Editing a minibinder against 23S rRNA (Cytidine1920-2'-O)/16S rRNA (Cytidine1409-2'-O)-methyltransferase

The target is this methyltransferase, or possibly one domain of it: MRLDVALVERGFARSRSQAQALIKAGAVSVNGQPIQKSSFVYESDMRLHVAQSDVTQYVSRGGIKLAGALDKLELDVKGLTAIDMGQSTGGFTDCLLQRDVAKVVGVDVGRDQLVQSVRVDPRVVCYEGINGRELPTQALLSHTANSQGFDLAVMDVSFISQTLIIPSLVPLLKKGAHLLSLVKPQFELQPEHIGKNGLVKTNQSYPFVELKIRECLASLGMQVQYYFPSDIEGGDGNKEFFIFARK

The starting design is a 73-residue minibinder: DEDDLEEEDFENPGEYHKWKQRKMVREWFAGVDQGRNIQDLSDEEVEELKEMMREGGMDELLELFERYLRRIR

In silico complex, binder last:
């Protein structure tokens, strides 16, 4: 069987994606030899060794990105009620749960994406098949204390400008609450800025993205406190950024 | 690559100057010096950045920057 499948079946990873990350990181050895090929043919008579690695800490790489941002901001999420916009497989949610968030309400346009270990956590509520441009406001607010809004919004959306989502999201926040959003330049720029392989063609495009998001947030009364690079690139190799703003 | 160009790689000094201004603006926004925040710029720094954008031919970026400044000031 494939090495990545074997890692999941043997309990070393919660998903094939985590298994592939372990293999790529060099954490997996077969018969004493490091293997970096996920399709390596594993047989049950081979010795398998898996070193501890941070790449399996969260259900997806998104968790690693959010963890780095939270550490850089020194933001304590313990006891907060958060909304996770673009929940997907649950990397951001998983990160918040491991940091003792009280509750996460997830919203995603997709269905059945959330990893089971996250989905069954009693602190997690999931809204699937939801268009982020038109949120079910009262339903979402009903999960917050006295329907007064979330303490924190985190966002990781793809294939849409977050400037189309932010206007529906900001009303869900309490006064003084924060938005911490992953900015993906390739989804904010017009197609002429995007080259082969989906990469931003030139570093001259990045100022357009930053100012576009800052202008959007300012128009909604949000105060941007920080804008900084994510510690890790996107899976496609594009640079990504976090924006941190207060209501 | 583009960051390794020198003045002799350009047809004339005007094109080199324009390229240099764009490079300086790009480096400012790219966070070469981590922790920069547009909200903290002095009036003098704002005018210097606008001039770099103008001299670099970055008219669309300049317009967006001016619009943002009007919303926060």
């Amino acid at each position: 069987m494939r090495l990545d499948v074997a890692l999941v079946e043997r309990g070393f990873a919660r998903s094939r994606s985590q298994a592939q990350a372990l293999i790529k990181a060099g954490a997996v050895s077969v018969n004493g030899q490091p293997i970096q090929k996920s399709s390596f043919v594993y047989e049950s008579d081979m010795r398998l060794h898996v070193a501890q690695s941070d790449v399996t800490q969260y259900v997806s790489r998104g968790g690693i990105k959010l963890a780095g941002a939270l550490d850089k901001l020194e933001l304590d999420v313990k006891g907060l009620t958060a909304i996770d916009m673009g929940q997907s497989t649950g990397g951001f949610t998983d990160c918040l749960l491991q940091r003792d968030v009280a509750k996460v309400v997830g919203v995603d346009v997709g269905r059945d994406q959330l990893v089971q270990s996250v989905r069954v956590d009693p602190r997690v509520v999931c809204y699937e098949g939801i268009n982020g441009r038109e949120l079910p406001t009262q339903a979402l607010l009903s999960h917050t204390a006295n329907s007064q809004g979330f303490d924190l919004a985190v966002m990781d959306v793809s294939f849409i400008s977050q400037t189309l989502i932010i206007p529906s999201l900001v009303p869900l926040l309490k006064k003084g609450a924060h938005l911490l959003s992953l900015v993906k330049p390739q989804f904010e720029l017009q197609p002429e800025h995007i080259g082969k392989n989906g990469l931003v063609k030139t570093n001259q495009s990045y100022p357009f993205v930053e100012l576009k998001i800052r202008e959007c947030l300012a128009s909604l009364g949000m105060q941007v406190q920080y804008y900084f690079p994510s510690d890790i690139e996107g899976g496609d190799g594009n640079k990504e950024f976090f924006i941190f703003a207060r209501k | 690559d583009e960051d390794d160009l020198e003045e002799e790689d350009f047809e004339n000094p005007g094109e080199y100057h324009k390229w240099k201004q764009r490079k300086m603006v790009r480096e400012w926004f790219a966070g070469v010096d981590q922790g920069r925040n547009i909200q903290d710029l002095s009036d003098e720094e704002v005018e210097e950045l606008k001039e770099m954008m103008r001299e670099g031919g970055m008219d669309e970026l300049l317009e967006l920057f001016e619009r943002y400044l009007r919303r926060i000031r």

Every structure and binding effect described here is a computational prediction, not a measurement.

Round 1 changes the binder's Glu2 to Gln in a loop, along with Leu61 to Val and Arg71 to Glu in helix 3. The starting design, our first baseline, has no reliable docking position, so these residues have no known partners. Per the model, the edits probably lower affinity. The variant does not dock convincingly either, leaving no contacts to explain the drop, and the baseline stays.

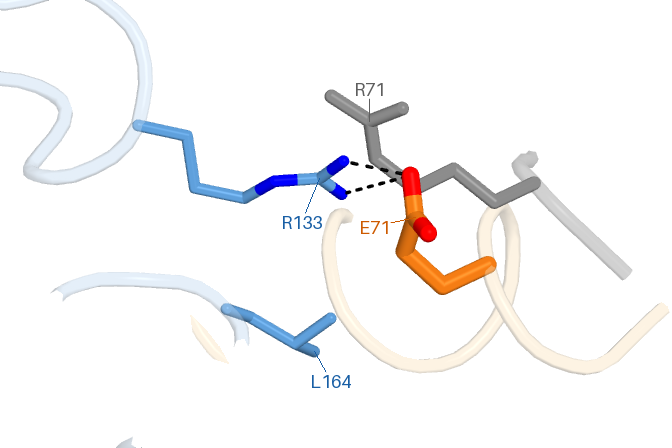
Arg71 to Glu near target Arg133 and Leu164, with the old binder laid onto the new pose; in the close-ups, old side chains are gray, new ones orange and target residues blue. Only one of the repeated predictions is pictured each time, with dashes for its possible hydrogen bonds; the description keeps to bonds found in a majority of the models.

Round 2 changes the binder's Ile38 to Arg in a loop and Arg71 to Tyr, again with no known partners. The result is likely a poorer binder than the baseline. Its placement is still too uncertain to suggest why, and both edits are dropped.

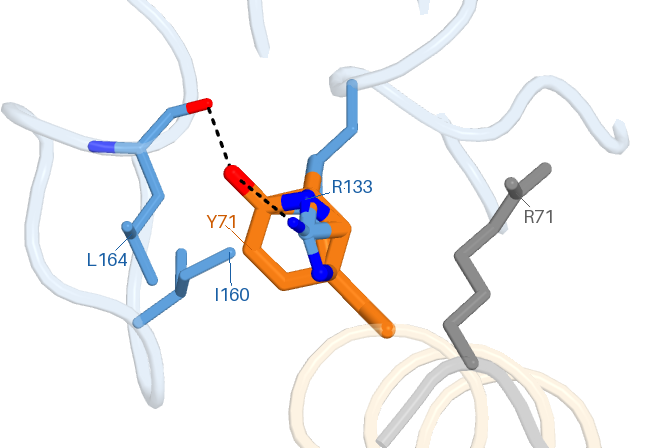
Arg71 to Tyr near target Arg133, Ile160 and Leu164, with the old binder laid onto the new pose.

Round 3 changes Val25 to Phe in binder helix 1 and Gln39 to Asp in a loop, neither with established contacts. In predicted binding, the variant has a large advantage. A well-defined complex appears, with Phe25 resting on target Pro207 and Asp39 grazing target Arg214 and Val224. Aromatic rings stack well on proline, and an acid suits the neighborhood of an arginine, so either edit could be helping. Both enter the new baseline.

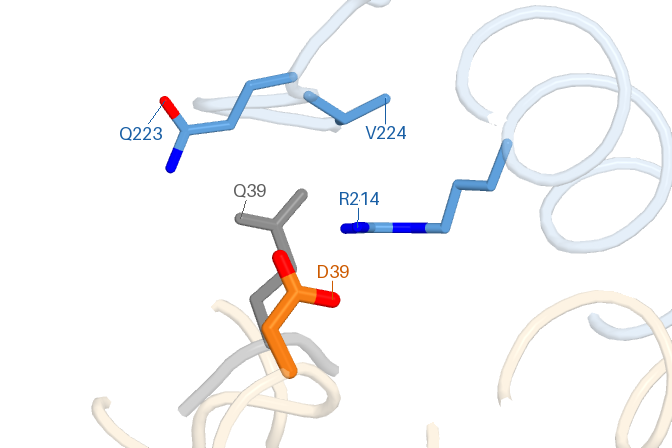
Gln39 to Asp beside target Arg214, Gln223 and Val224.

Round 4 changes the binder's Glu2 to Leu and Arg71 to Met. Glu2 lies against target Thr202 and Asn203, hydrogen bonding to the threonine and to the asparagine's backbone. Arg71 lies along target Glu215, Ala218 and Ser219, forming a salt bridge with the glutamate. The pair probably lowers affinity sharply, according to the model, and the docking becomes uncertain. Neither new side chain can make those polar bonds, but we cannot tell whether that is the cause. The baseline stays.

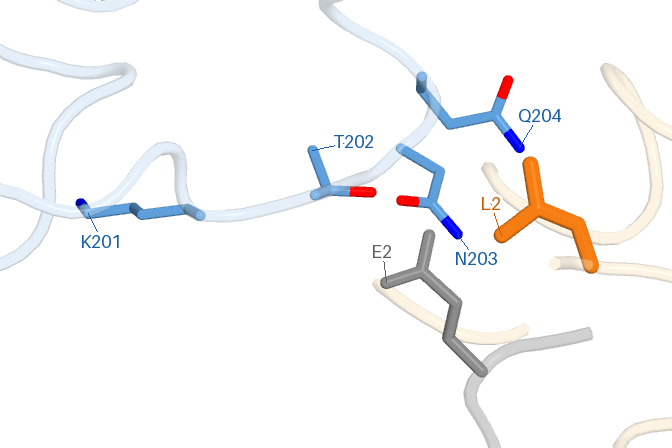
Glu2 to Leu near target Lys201, Thr202, Asn203 and Gln204, with the variant laid onto the earlier pose.

Round 5 changes Val32 to Ser and Asp33 to Ser in binder helix 1. Val32 has no consistent partner, and Asp33 only brushes target Tyr227. This variant is likely a much poorer binder, with no dependable pose, and is set aside. Such sparse contacts do not explain the loss, though two serines might weaken the helix.

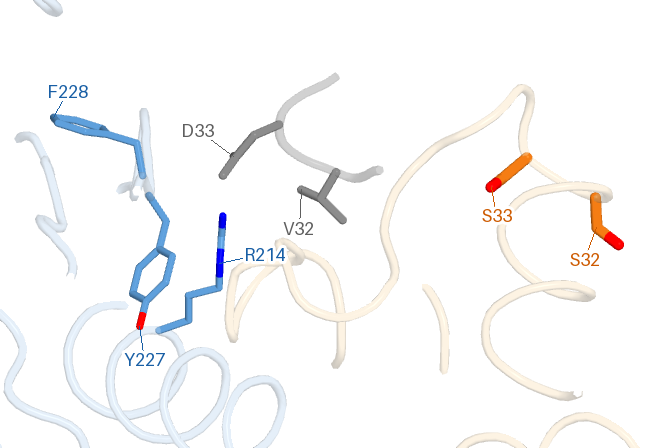
Val32 to Ser and Asp33 to Ser near target Arg214, Tyr227 and Phe228, with the variant laid onto the earlier pose.

Round 6 changes the binder's Asp3 to Ser, Leu61 to Val and Leu64 to Phe. Asp3, in a loop, grazes target Asn203. Leu61 sits on target Pro207, Phe208 and Leu211, and Leu64 on target Phe208, Leu211, Lys212 and Glu215. Predicted binding is a tie, so the baseline stays. Ser3 has no steady contact, Val61 reaches only Phe208, and Phe64 keeps the leucine's partners. Elsewhere, binder Glu2 loses its hydrogen bonds and binder Arg26 leaves target Pro207. The hydrophobic patch seems to accept some resizing, although gains and losses could be cancelling.

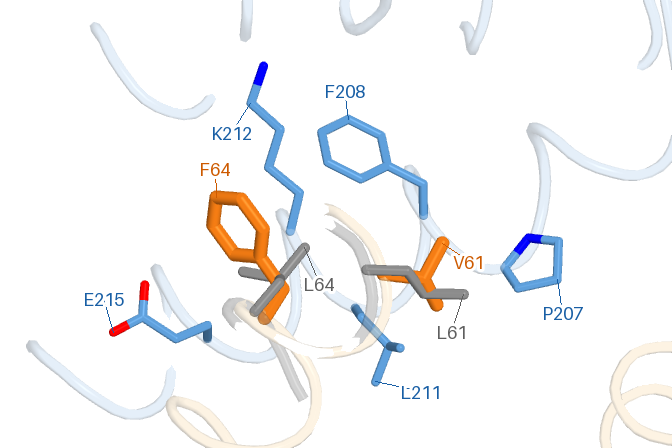
Leu64 to Phe and Leu61 to Val beside target Pro207, Phe208, Leu211, Lys212 and Glu215.

Round 7 changes Glu60 to Gln in binder helix 3, where the glutamate leans on target Phe208. By the model's estimate, this probably does not alter affinity. Gln60 has no lasting contact, suggesting that neither the charge nor the touch on Phe208 matters much here. Glu60 is retained.

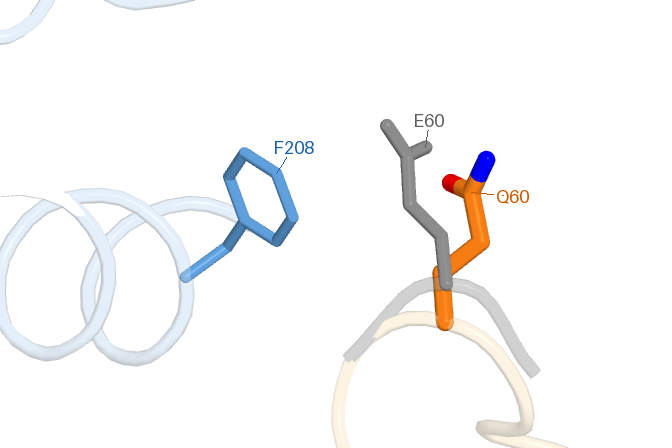
Glu60 to Gln near target Phe208.

Round 8 changes Phe65 to Tyr and Arg67 to Phe, both in binder helix 3. Phe65 contacts target Leu211, while Arg67 lies against target Glu215 and forms a salt bridge with it. In predicted binding, the baseline wins by a wide margin and stays. The variant has no clear pose. Adding a hydroxyl near a leucine and removing an acid's charged partner are both plausible costs.

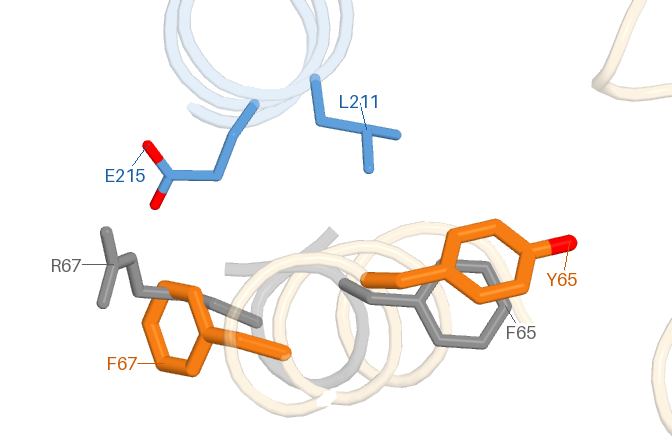
Arg67 to Phe and Phe65 to Tyr near target Leu211 and Glu215.

Round 9 changes the binder's Leu61 to Phe and Phe65 to Ser. Both original residues touch target Leu211, and Leu61 also meets target Pro207 and Phe208. The model expects a steep fall in affinity and cannot place the variant with confidence. A ring at 61 may crowd the patch, or a small polar serine at 65 may leave it uncovered. Neither edit is kept.

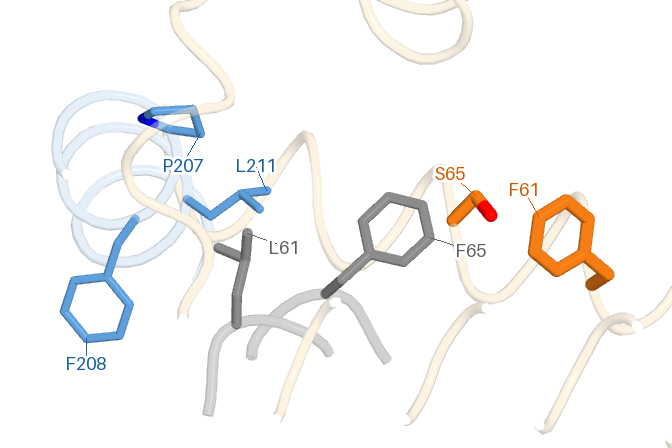
Leu61 to Phe and Phe65 to Ser near target Pro207, Phe208 and Leu211, with the variant laid onto the earlier pose.

Round 10 changes the binder's Phe29 to Tyr, Arg67 to Phe and Ile72 to Val. Phe29, in helix 1, rests on target Pro207, Glu210 and Leu211. Arg67 pairs with target Glu215, and Ile72, in helix 3, skims target Ala218. The variant is likely a far poorer binder, lacks a settled pose and is discarded. Arg67 to Phe is shared with round 8, which makes the lost salt bridge a suspect, though the edit is never tested alone.

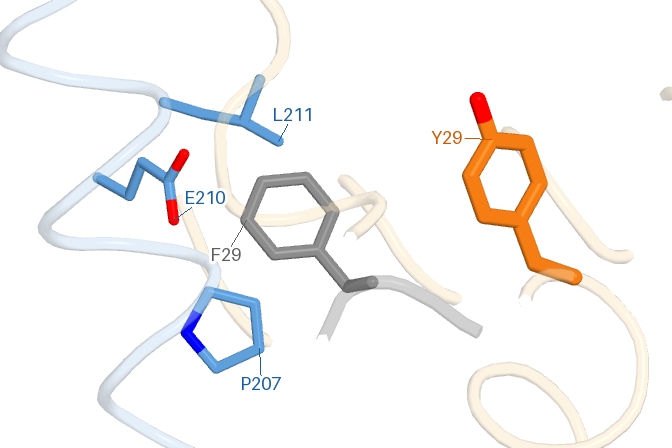
Phe29 to Tyr near target Pro207, Glu210 and Leu211, with the variant laid onto the earlier pose.

Round 11 changes the binder's Leu64 to Pro, replacing a side chain that spans target Phe208, Leu211, Lys212 and Glu215. The predicted advantage goes to the baseline, which stays. Pro64 only just reaches Leu211, and binder Arg26 leaves target Pro207. Binder Asn37 gains a hydrogen bond to the backbone of target Val224, and binder Asp39 a salt bridge with target Arg214. These apparently cannot offset the lost packing and proline's tendency to disrupt a helix.

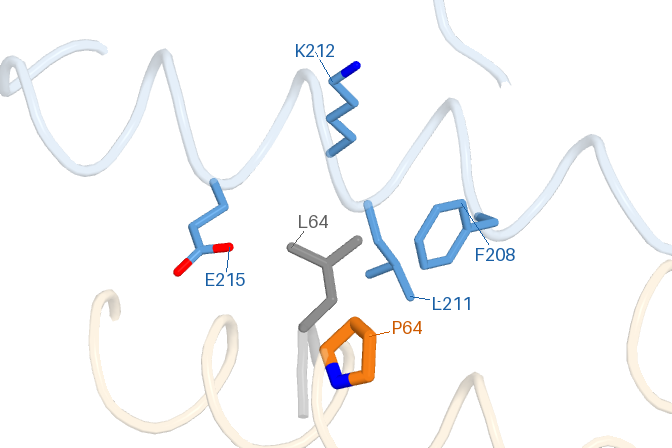
Leu64 to Pro near target Phe208, Leu211, Lys212 and Glu215.

Round 12 changes the binder's Phe65 to Leu and Arg67 to Leu, the residues facing target Leu211 and Glu215 respectively. Per the model, affinity probably drops a great deal, and no trustworthy pose remains. Leucine keeps position 65 hydrophobic but is smaller, and at 67 it cannot pair with an acid. Either could be responsible, and both edits are dropped.

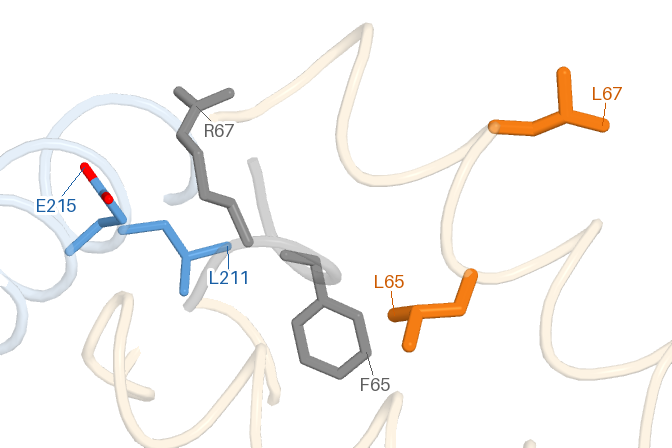
Arg67 to Leu and Phe65 to Leu near target Leu211 and Glu215, with the variant laid onto the earlier pose.

Round 13 changes the binder's Phe29 to Asn, removing the ring that rests on target Pro207, Glu210 and Leu211. The result is likely a far better binder and becomes the baseline. Asn29 hydrogen bonds to the backbone of target Asn203, and the pose shifts. Binder Trp28 now lies on target Pro207 and hydrogen bonds to target Glu210, binder Phe25 reaches target Gln204, and binder Glu2 gives up its hold on target Thr202 and Asn203. The smaller, polar residue seems to let helix 1 reseat itself, with tryptophan taking over much of the old ring's surface.

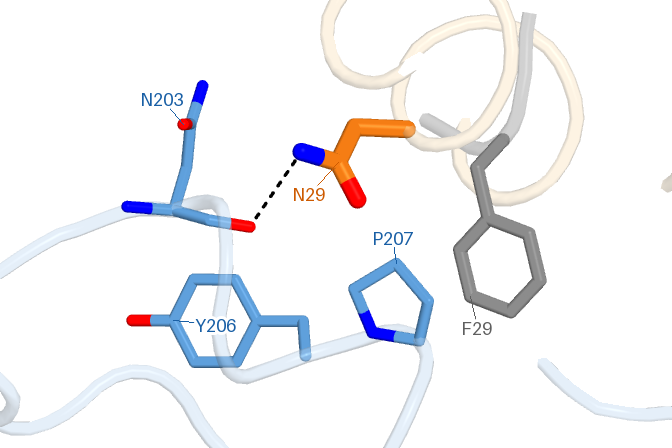
Phe29 to Asn near target Asn203, Tyr206 and Pro207, with the old binder laid onto the new pose.

Round 14 changes the binder's Glu60 to Met, at the position leaning on target Phe208. Predicted binding strongly favors the baseline, which stays. The binder docks differently, and Met60 finds no steady partner. Glutamine also lost the charge and the contact without an evident penalty, so those losses alone are a poor explanation. An extra exposed hydrophobic group may encourage another pose.

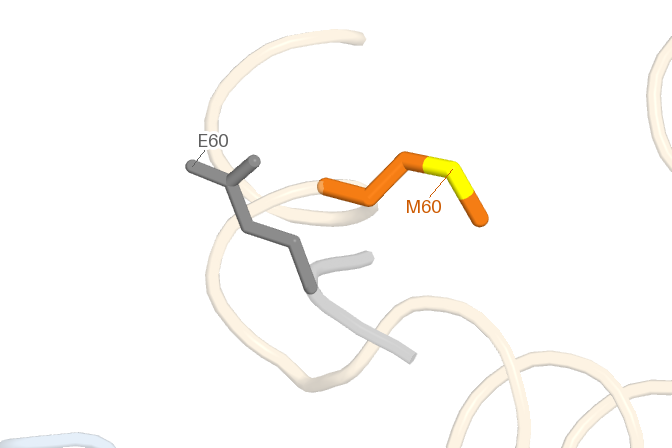
Glu60 to Met, with the old binder laid onto the new pose and no target residue close enough to draw.

Round 15 changes the binder's Asp33 to Glu, Gln34 to Ala and Arg71 to Leu. In the current baseline, Asp33 forms a salt bridge with target Lys239, its helix neighbor Gln34 has no regular partner, and Arg71 lies on target Glu215, Ala218 and Ser219, pairing with the glutamate. The model indicates that the edits probably boost affinity, and all are carried forward. Glu33 keeps the salt bridge, Ala34 stays clear of the target, and Leu71 covers the same surface without a charge, so a salt bridge at 71 appears dispensable. Glutamate and alanine favor helices and leucine suits the small Ala218, but no single edit can be credited.

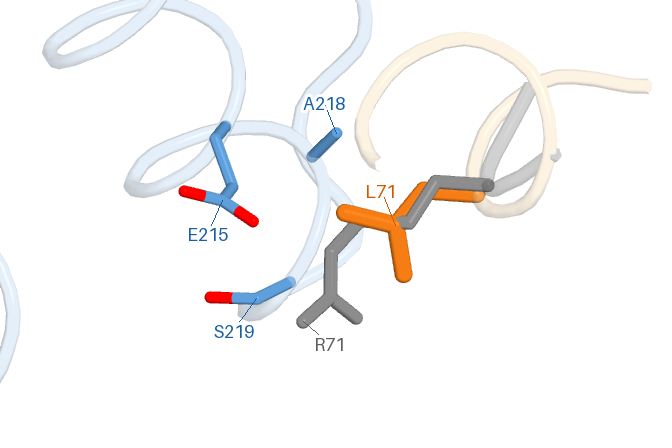
Arg71 to Leu beside target Glu215, Ala218 and Ser219.

Round 16 changes the binder's Arg22 to Val, Asp39 to His and Leu64 to Gly. Arg22, in helix 1, brushes target Gln204, Asp39 forms a salt bridge with target Arg214, and Leu64 covers target Phe208 and Leu211. The variant is likely a much poorer binder, with no secure pose, so the baseline stays. Histidine removes the acid, while glycine removes the packing and can loosen a helix, and either might contribute.

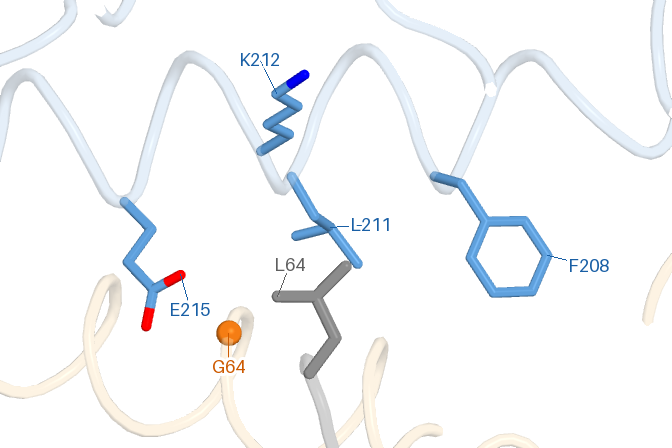
Leu64 to Gly near target Phe208, Leu211, Lys212 and Glu215, with the variant laid onto the earlier pose.

The best design is the one from round 15, carrying Val25 to Phe, Phe29 to Asn, Asp33 to Glu, Gln34 to Ala, Gln39 to Asp and Arg71 to Leu. It has a confidently modelled interface and is predicted to bind far better than the start: DEDDLEEEDFENPGEYHKWKQRKMFREWNAGVEAGRNIDDLSDEEVEELKEMMREGGMDELLELFERYLRLIR

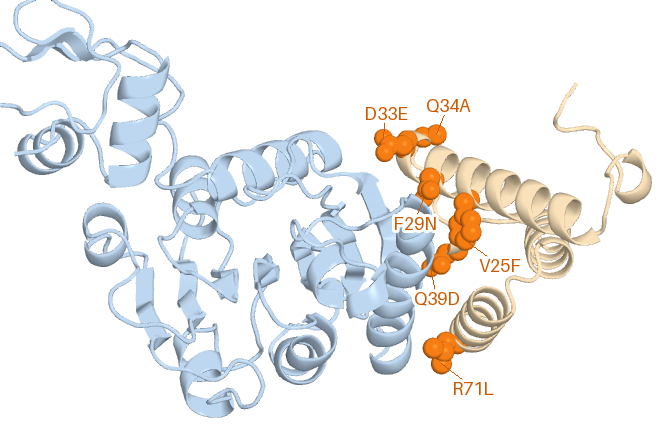
The whole final complex, with the target pale blue, the binder pale orange and side chains that differ from the start as orange spheres.

The predictions favor a binder that covers target Pro207, Phe208 and Leu211 with hydrophobic side chains. Binder Phe25 and Trp28 supply rings for the proline, while Leu61, Leu64 and Phe65 pack from helix 3, where valine at 61 and phenylalanine at 64 appear tolerable together. Binder Tyr68 and Leu71 extend the coverage toward target Ala218, and binder Val32 rests on target Tyr227, Pro229 and Phe241.

Around this core, the predictions favor matched polar partners. Asparagine at binder position 29, which reaches the backbone of target Asn203, is the clearest gain from a single edit. Binder Glu33 pairs with target Lys239, binder Arg67 with target Glu215, and binder Asp39 with target Arg214. That arginine also hydrogen bonds to binder Asn37 and Tyr68 and packs against binder Ile38.

The predictions argue against phenylalanine at 29, methionine at 60 and proline at 64. They also counsel caution about glycine at 64, serines at 32 and 33, and replacing Asp39, Phe65 or Arg67, although that evidence comes only from combined edits.